# Substitutions in a minibinder against a Bacillota methyltransferase

The starting design was a 79-residue minibinder that rested its second and third helices against a mostly helical surface of the target, methylphosphotriester-DNA--protein-cysteine S-methyltransferase from Bacillota. All structures and outcomes described here were computed, and none was tested by experiment.

Target sequence, possibly a single domain of the protein: MTQYIDLHYNEDLSIDNIAQHFNISTGYLSRYFKSHLNVTVKEYLIAVRLKKARQDVLFSNYTILEIAYLHGFPNLKSFINAFKKVYHDTPAKYREKVRK

Starting binder sequence: PRREARRLGRRLDRIVARARRYNTPGNASEFRILMVLYLDAKELQRAVRTERSLRRFRIEYDTLRDAFLAWIREARAAQ

A model of the two together, with the target as the first chain:
Amino acid sequence: MTQYIDLHYNEDLSIDNIAQHFNISTGYLSRYFKSHLNVTVKEYLIAVRLKKARQDVLFSNYTILEIAYLHGFPNLKSFINAFKKVYHDTPAKYREKVRK
Amino acid sequence: PRREARRLGRRLDRIVARARRYNTPGNASEFRILMVLYLDAKELQRAVRTERSLRRFRIEYDTLRDAFLAWIREARAAQ
Repeated sequence: MTQYIDLHYNEDLSIDNIAQHFNISTGYLSRYFKSHLNVTVKEYLIAVRLKKARQDVLFSNYTILEIAYLHGFPNLKSFINAFKKVYHDTPAKYREKVRK
Repeated sequence: PRREARRLGRRLDRIVARARRYNTPGNASEFRILMVLYLDAKELQRAVRTERSLRRFRIEYDTLRDAFLAWIREARAAQ
């Protein structure tokens, strides 16, 4: 299940379309992530998106806006908020610190 | 390089264990997201074989050390 998310993380993934892909109920999928991985499906998806986006923040010349959409975030504000909550700097500030 | 990766991994494990003490319903989502990234870094640690792979892991270690410590600081300030 996590391999599928890891390959498709940048798409418009939902609990519903993931459950449909594996021919299981959304309730079963939710319980699986909680009991085996101790995260929600959404939290896992956010983690994968942030991890991949951080690589581009550090090592690409894409704008922060481009990075947000390339990695499946619905808008720039959502990306900045999520990144800041996990890495404790905005993506732009984080990039500036590393590139000095 | 494998021995040094294990040392850094143990340091990270201790920081994460400390972080668990500050886990509350109000900050648990960010903690769980950090835990996913931590487990990914543990896989990277176990794959270290060369100085190049050690340097890559060390970057991830530094990132997560800082992120967990900042999360702890914010969790303490909220209490």

On binder helix 2, Ile33, Val36 and Leu37 formed a hydrophobic patch around target Ala47. At one end, binder Ser29 and Arg32 engaged target Glu43, and at the other, binder Asp40 paired with target Lys51. Helix 3 ran from target Arg54 toward the target loop carrying His88. Each trial was compared with the baseline, meaning the best design up to that point.

## Trial 1. Threonine in place of Leu37

Binder Leu37, which lay against target Ala47, Lys51 and Tyr87, was changed to threonine. The substitution was predicted to destabilize the complex severely. No reliable binding pose emerged. Threonine is shorter, more polar and less suited to a helix, so it probably could not fill the space leucine had occupied.

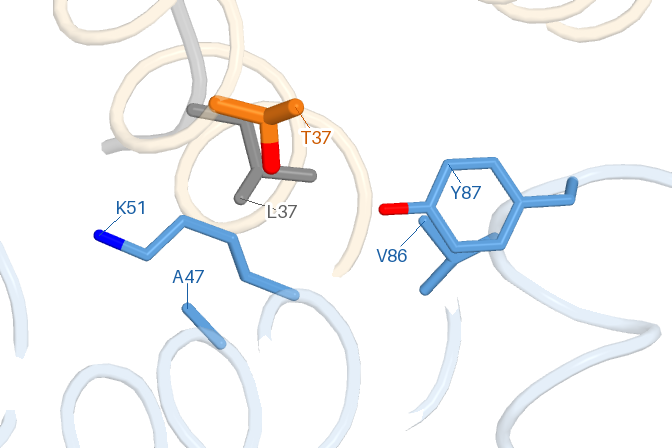
Threonine (orange) in place of binder Leu37 (gray), with target Ala47, Lys51, Val86 and Tyr87 in blue. Only one of the repeated predictions is pictured each time, with dashes for its possible hydrogen bonds; the text follows the consensus of the predictions, so the two can differ.

## Trial 2. Lysine in place of Arg32

Lysine replaced binder Arg32, which touched target Val39 and formed a salt bridge with target Glu43. The variant scored below the baseline. Lysine still leaned on both residues but lost the salt bridge. Positive charge alone seemed insufficient, perhaps because pairing with the carboxylate needed arginine's longer reach and broad guanidinium group.

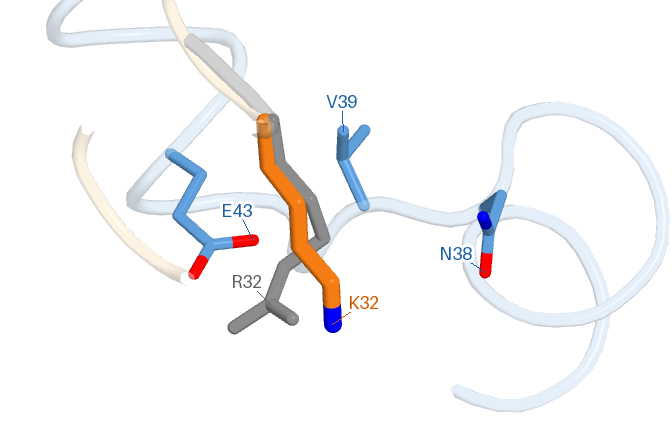
Lysine in place of binder Arg32, beside target Asn38, Val39 and Glu43.

## Trial 3. Arginine in place of Ala70

Binder Ala70 rested on target His88 and was exchanged for arginine. This was expected to hurt binding. Arginine kept that contact and made a salt bridge with target Asp89, while the backbone of binder Ala67 gained a hydrogen bond to His88. However, the new charge lay close to target Lys97, and repulsion or added bulk may have outweighed the gains.

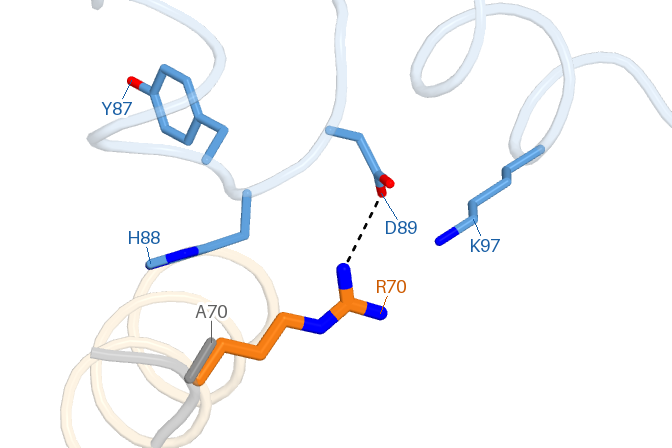
Arginine in place of binder Ala70, with target Tyr87, His88, Asp89 and Lys97.

## Trial 4. Glycine in place of Ser29

Glycine was substituted for binder Ser29, a hydrogen-bond partner of target Glu43. The result was expected to be a weaker binder. Glycine only grazed Glu43, and binder Leu37 lost its contact with target Tyr87. The missing hydrogen bond was a likely cause, possibly compounded by a more flexible helix.

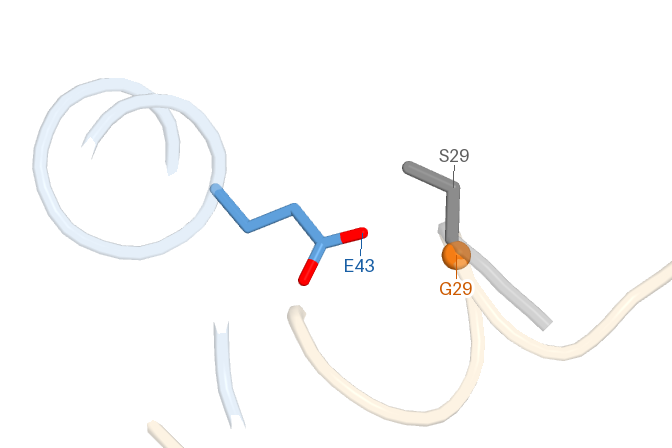
Glycine in place of binder Ser29, next to target Glu43.

## Trial 5. Threonine in place of Leu34 and lysine in place of Glu74

Binder Leu34, in marginal contact with target Val86, became threonine, and binder Glu74, hydrogen-bonded to target His88, became lysine. Together they were predicted to diminish binding. Threonine remained peripheral, and lysine merely brushed His88. The binder's Ala67 backbone gained a hydrogen bond to His88, while its Asp40 stopped packing against target Lys51. Loss of the glutamate's hydrogen bond may have mattered, but neither substitution was tested alone.

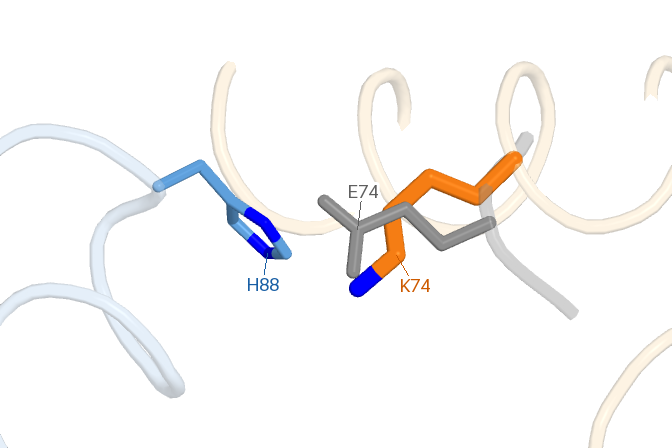
Lysine in place of binder Glu74, near target His88.

## Trial 6. Leucine in place of Arg32

Binder Arg32, with its packing on target Val39 and salt bridge to target Glu43, was next changed to leucine. The variant scored far below the baseline and could not be placed on the target with confidence. Together with the lysine result, this suggested a need for both length and positive charge, which lysine partly met and leucine did not.

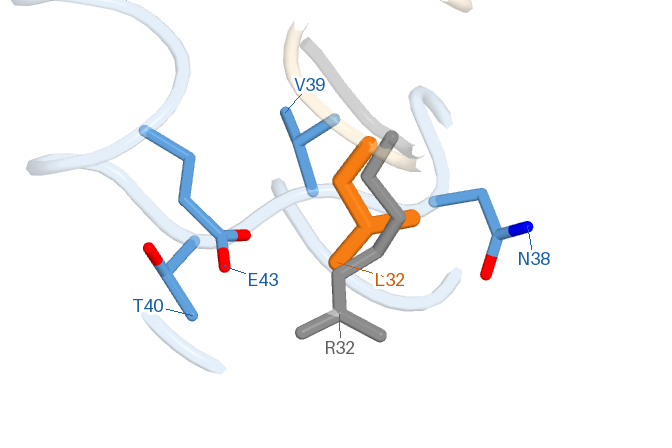
Leucine in place of binder Arg32, with target Asn38, Val39, Thr40 and Glu43.

## Trial 7. Leucine in place of Val36 and alanine in place of Asp40

Leucine replaced binder Val36, which sat on target Tyr44 and Ala47, and alanine replaced binder Asp40, the salt-bridge partner of target Lys51. The pair scored about level with the baseline and was not retained. Leucine kept valine's contacts and also reached target Val39, while binder Thr63 picked up target Tyr94. Alanine hardly met Lys51. Either the extra packing offset the lost salt bridge, or neither change mattered much.

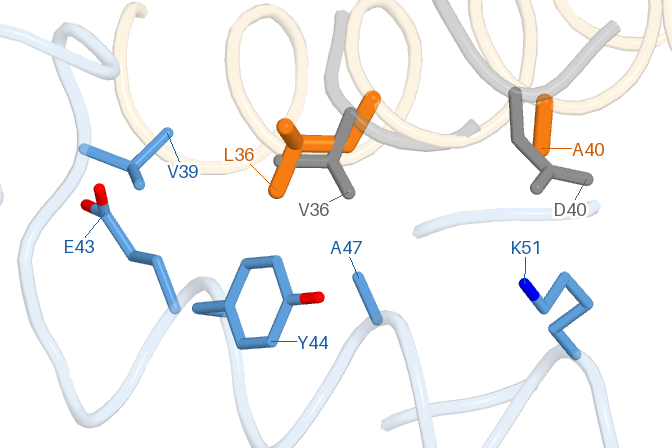
Leucine and alanine in place of binder Val36 and Asp40, with target Val39, Tyr44, Ala47 and Lys51.

## Trial 8. Phenylalanine in place of Ile33 and glycine in place of Glu60

Binder Ile33, nestled among target Glu43, Ile46, Ala47 and Val86, became phenylalanine. Binder Glu60, salt-bridged to target Arg54, became glycine. The combination was expected to hurt binding greatly, and no dependable pose was found. The ring may have been too large for the site, and glycine could not supply the charge, but their effects could not be separated.

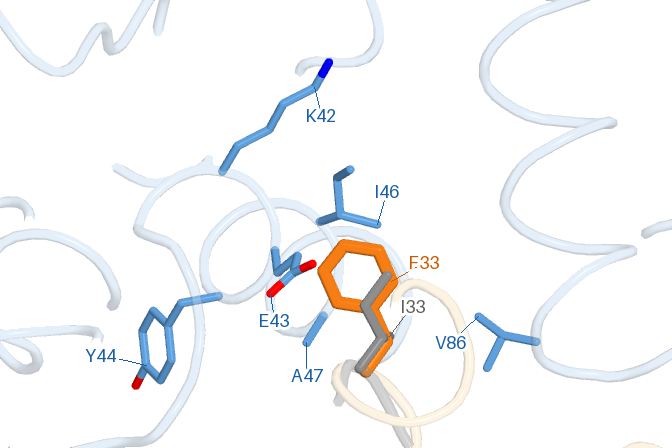
Phenylalanine in place of binder Ile33, overlaid on the baseline pose, with target Glu43, Ile46, Ala47 and Val86.

## Trial 9. Phenylalanine in place of Glu30 and serine in place of Val36

Phenylalanine replaced binder Glu30, which lay along target Lys85, and serine replaced binder Val36, which covered target Tyr44 and Ala47. These substitutions were predicted to diminish binding sharply. The binder's position became uncertain, so new contacts could not be assigned. A small polar residue in the hydrophobic patch was a plausible cause, although the phenylalanine may also have contributed.

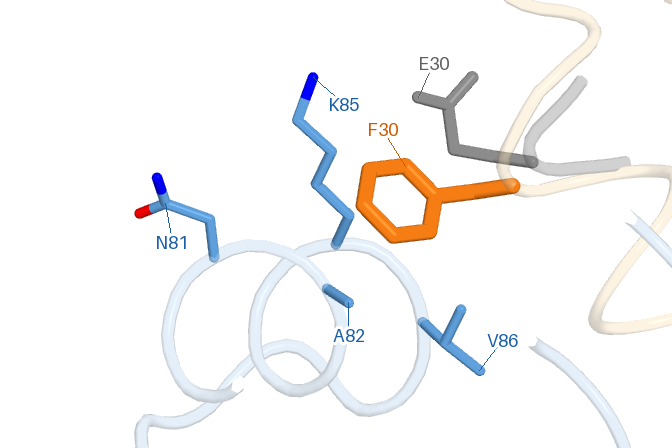
Phenylalanine in place of binder Glu30, overlaid on the baseline pose, with target Asn81, Ala82, Lys85 and Val86.

## Trial 10. Serine in place of Asp40

Binder Asp40, which packed against target Lys51 and paired with its charge, was changed to serine. Predicted binding was essentially unchanged, and the starting design remained the baseline. Serine formed a hydrogen bond to Lys51, suggesting that a neutral polar contact could stand in for this salt bridge.

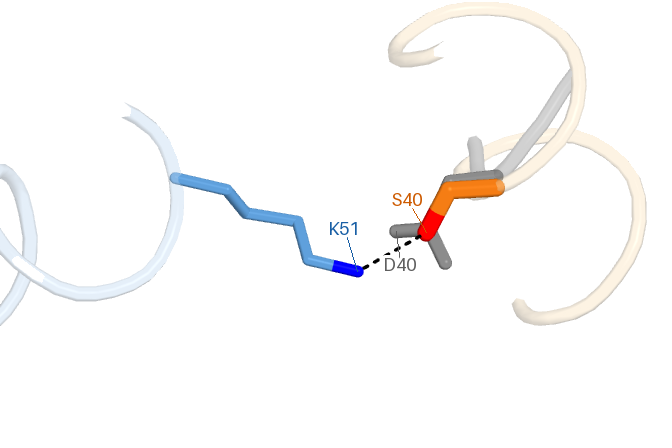
Serine in place of binder Asp40, facing target Lys51.

## Trial 11. Glycine in place of Ala70

Glycine replaced binder Ala70, the residue resting on target His88. This substitution was predicted to stabilize the complex and was carried into the baseline. Glycine itself scarcely touched His88, but the backbones of binder Ala67 and Trp71 both gained hydrogen bonds to it. Contacts of binder Ile33 with target Val86 and of binder Leu37 with target Tyr87 were lost.

Removing the methyl group probably let the histidine approach the helix backbone, repaying glycine's usual cost in helix stability. The Ala67 bond had also appeared in trials 3 and 5, so that bond alone did not guarantee a gain.

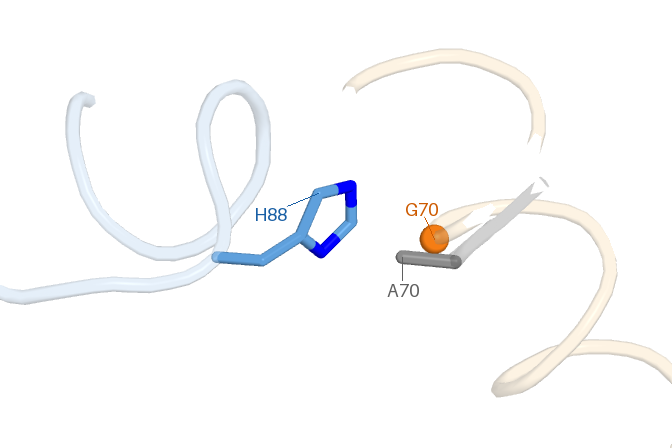
Glycine in place of binder Ala70, beside target His88.

## Trial 12. Alanine in place of Thr63 and phenylalanine in place of Trp71

Binder Thr63, which hydrogen-bonded to target Arg54 and lay against it and target Tyr87, became alanine. Binder Trp71, whose backbone bonded to target His88, became phenylalanine. The variant scored above the baseline, and both substitutions were kept alongside Gly70. Alanine retained only the packing on Arg54, and phenylalanine preserved the backbone bond. The contacts did not explain the gain. Alanine's preference for helices or a better fit of the smaller ring might have helped, but neither was isolated.

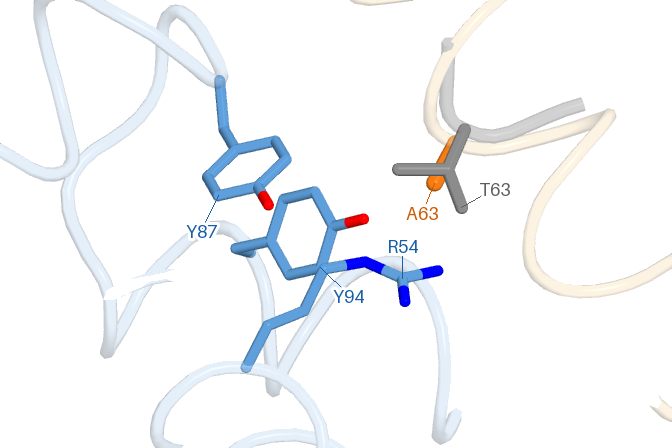
Alanine in place of binder Thr63, with target Arg54, Tyr87 and Tyr94.

## Trial 13. Histidine in place of Leu37

In the updated baseline, binder Leu37 touched target Ala47 and Lys51. With histidine there, the design was expected to be a weaker binder. Histidine kept those contacts, reached target Tyr87, and hydrogen-bonded to both Tyr87 and the Ala47 backbone. Binder Ile33 and Leu34 gained packing on target Val86, whereas binder Arg32 and Asp40 lost packing on target Glu43 and Lys51, respectively. As with threonine, a polar group seemed ill suited here, perhaps because burying it cost more than its hydrogen bonds returned.

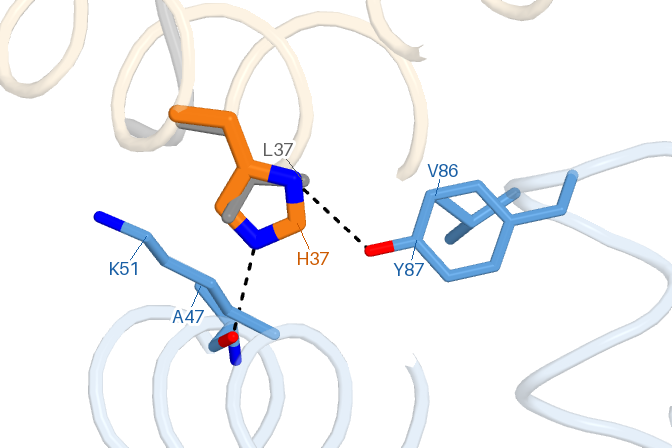
Histidine in place of binder Leu37, among target Ala47, Lys51, Val86 and Tyr87.

## Trial 14. Histidine in place of Ile33

Histidine replaced binder Ile33, then in contact with target Glu43, Ile46 and Ala47. The change was predicted to destabilize the complex greatly, leaving no trustworthy pose. Both variants with a ring at this position had fared similarly, consistent with a snug site that preferred an aliphatic side chain.

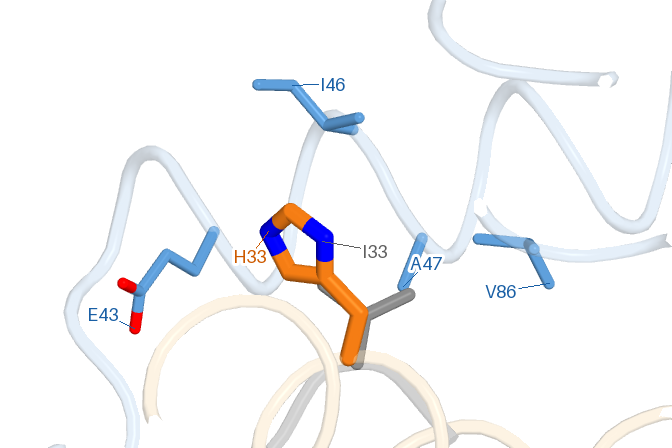
Histidine in place of binder Ile33, with target Glu43, Ile46, Ala47 and Val86.

## Trial 15. Serine in place of Asp40 and asparagine in place of Glu60

Binder Asp40 and Glu60, salt-bridged to target Lys51 and Arg54, became serine and asparagine, respectively. The pair scored below the baseline. Serine again hydrogen-bonded to Lys51, but asparagine made no lasting contact with the target. Because serine alone had been neutral in trial 10, albeit on an earlier baseline, the lost bridge to Arg54 was the likelier cause.

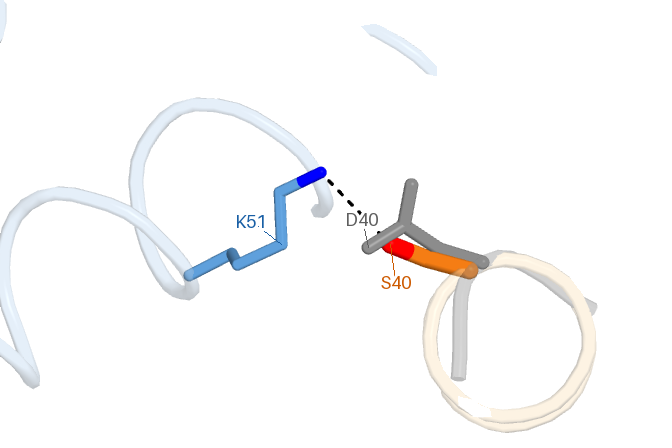
Serine in place of binder Asp40, shown with target Lys51.

## Trial 16. Tryptophan in place of Val36 and leucine in place of Ala67

Tryptophan replaced binder Val36, which now touched target Val39, Tyr44 and Ala47. Leucine replaced binder Ala67, whose backbone bonded to target His88. The variant was expected to be a far weaker binder, and no convincing arrangement of the complex was obtained. Either larger side chain could have crowded the interface and held its helix away from the target.

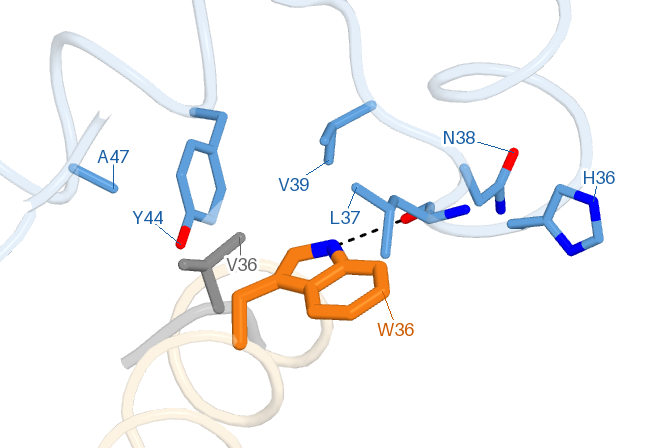
Tryptophan in place of binder Val36, with target Asn38, Val39, Tyr44 and Ala47.

## Trial 17. Alanine in place of Glu30

Binder Glu30, lying against target Lys85, was shortened to alanine. This was expected neither to help nor to hurt appreciably, and the baseline was kept. Alanine still touched Lys85, suggesting that the contact did not depend on the carboxylate.

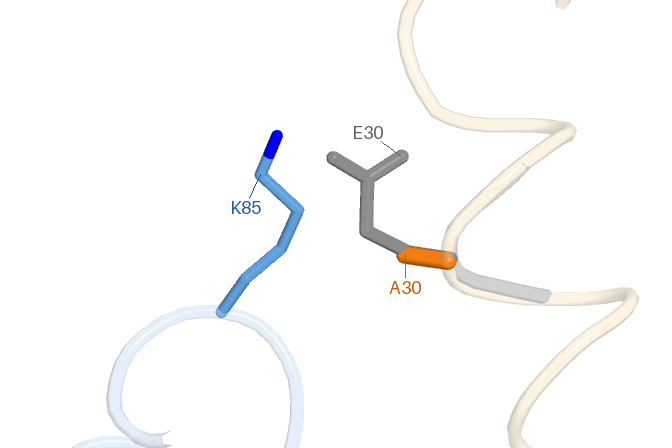
Alanine in place of binder Glu30, next to target Lys85.

## The final design and what the target favored

The best design came from trial 12 and scored far above the start, with a confidently predicted interface. It carried alanine in place of Thr63, glycine in place of Ala70 and phenylalanine in place of Trp71.

Final binder sequence: PRREARRLGRRLDRIVARARRYNTPGNASEFRILMVLYLDAKELQRAVRTERSLRRFRIEYDALRDAFLGFIREARAAQ

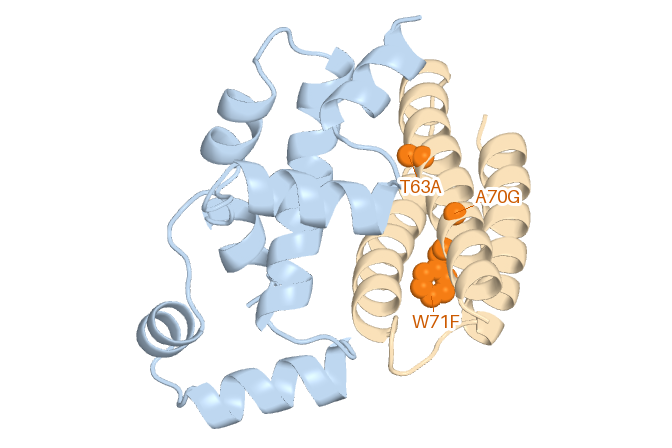
The final complex, with the target in pale blue, the binder in pale orange and side chains that differ from the start as orange spheres.

The predictions favored medium-sized aliphatic side chains at binder positions 33, 36 and 37, surrounding target Ala47. They also favored binder Ser29 and Arg32 as partners for target Glu43, and probably an acidic residue at binder position 60 for target Arg54. Binder positions 30 and 40 were more permissive, accepting alanine and serine, respectively.

On helix 3, the predictions favored room for target His88 to meet the binder backbone at positions 67 and 71, with glycine at position 70 and with Glu74 retained as a hydrogen-bond partner. Binder Ala63 and Phe71 were supported only as a pair. The models argued against polar residues, and probably bulky rings, in the hydrophobic patch, against giving up the bonds to target Glu43, and against a large positive side chain near target Lys97, even where it brought a new salt bridge.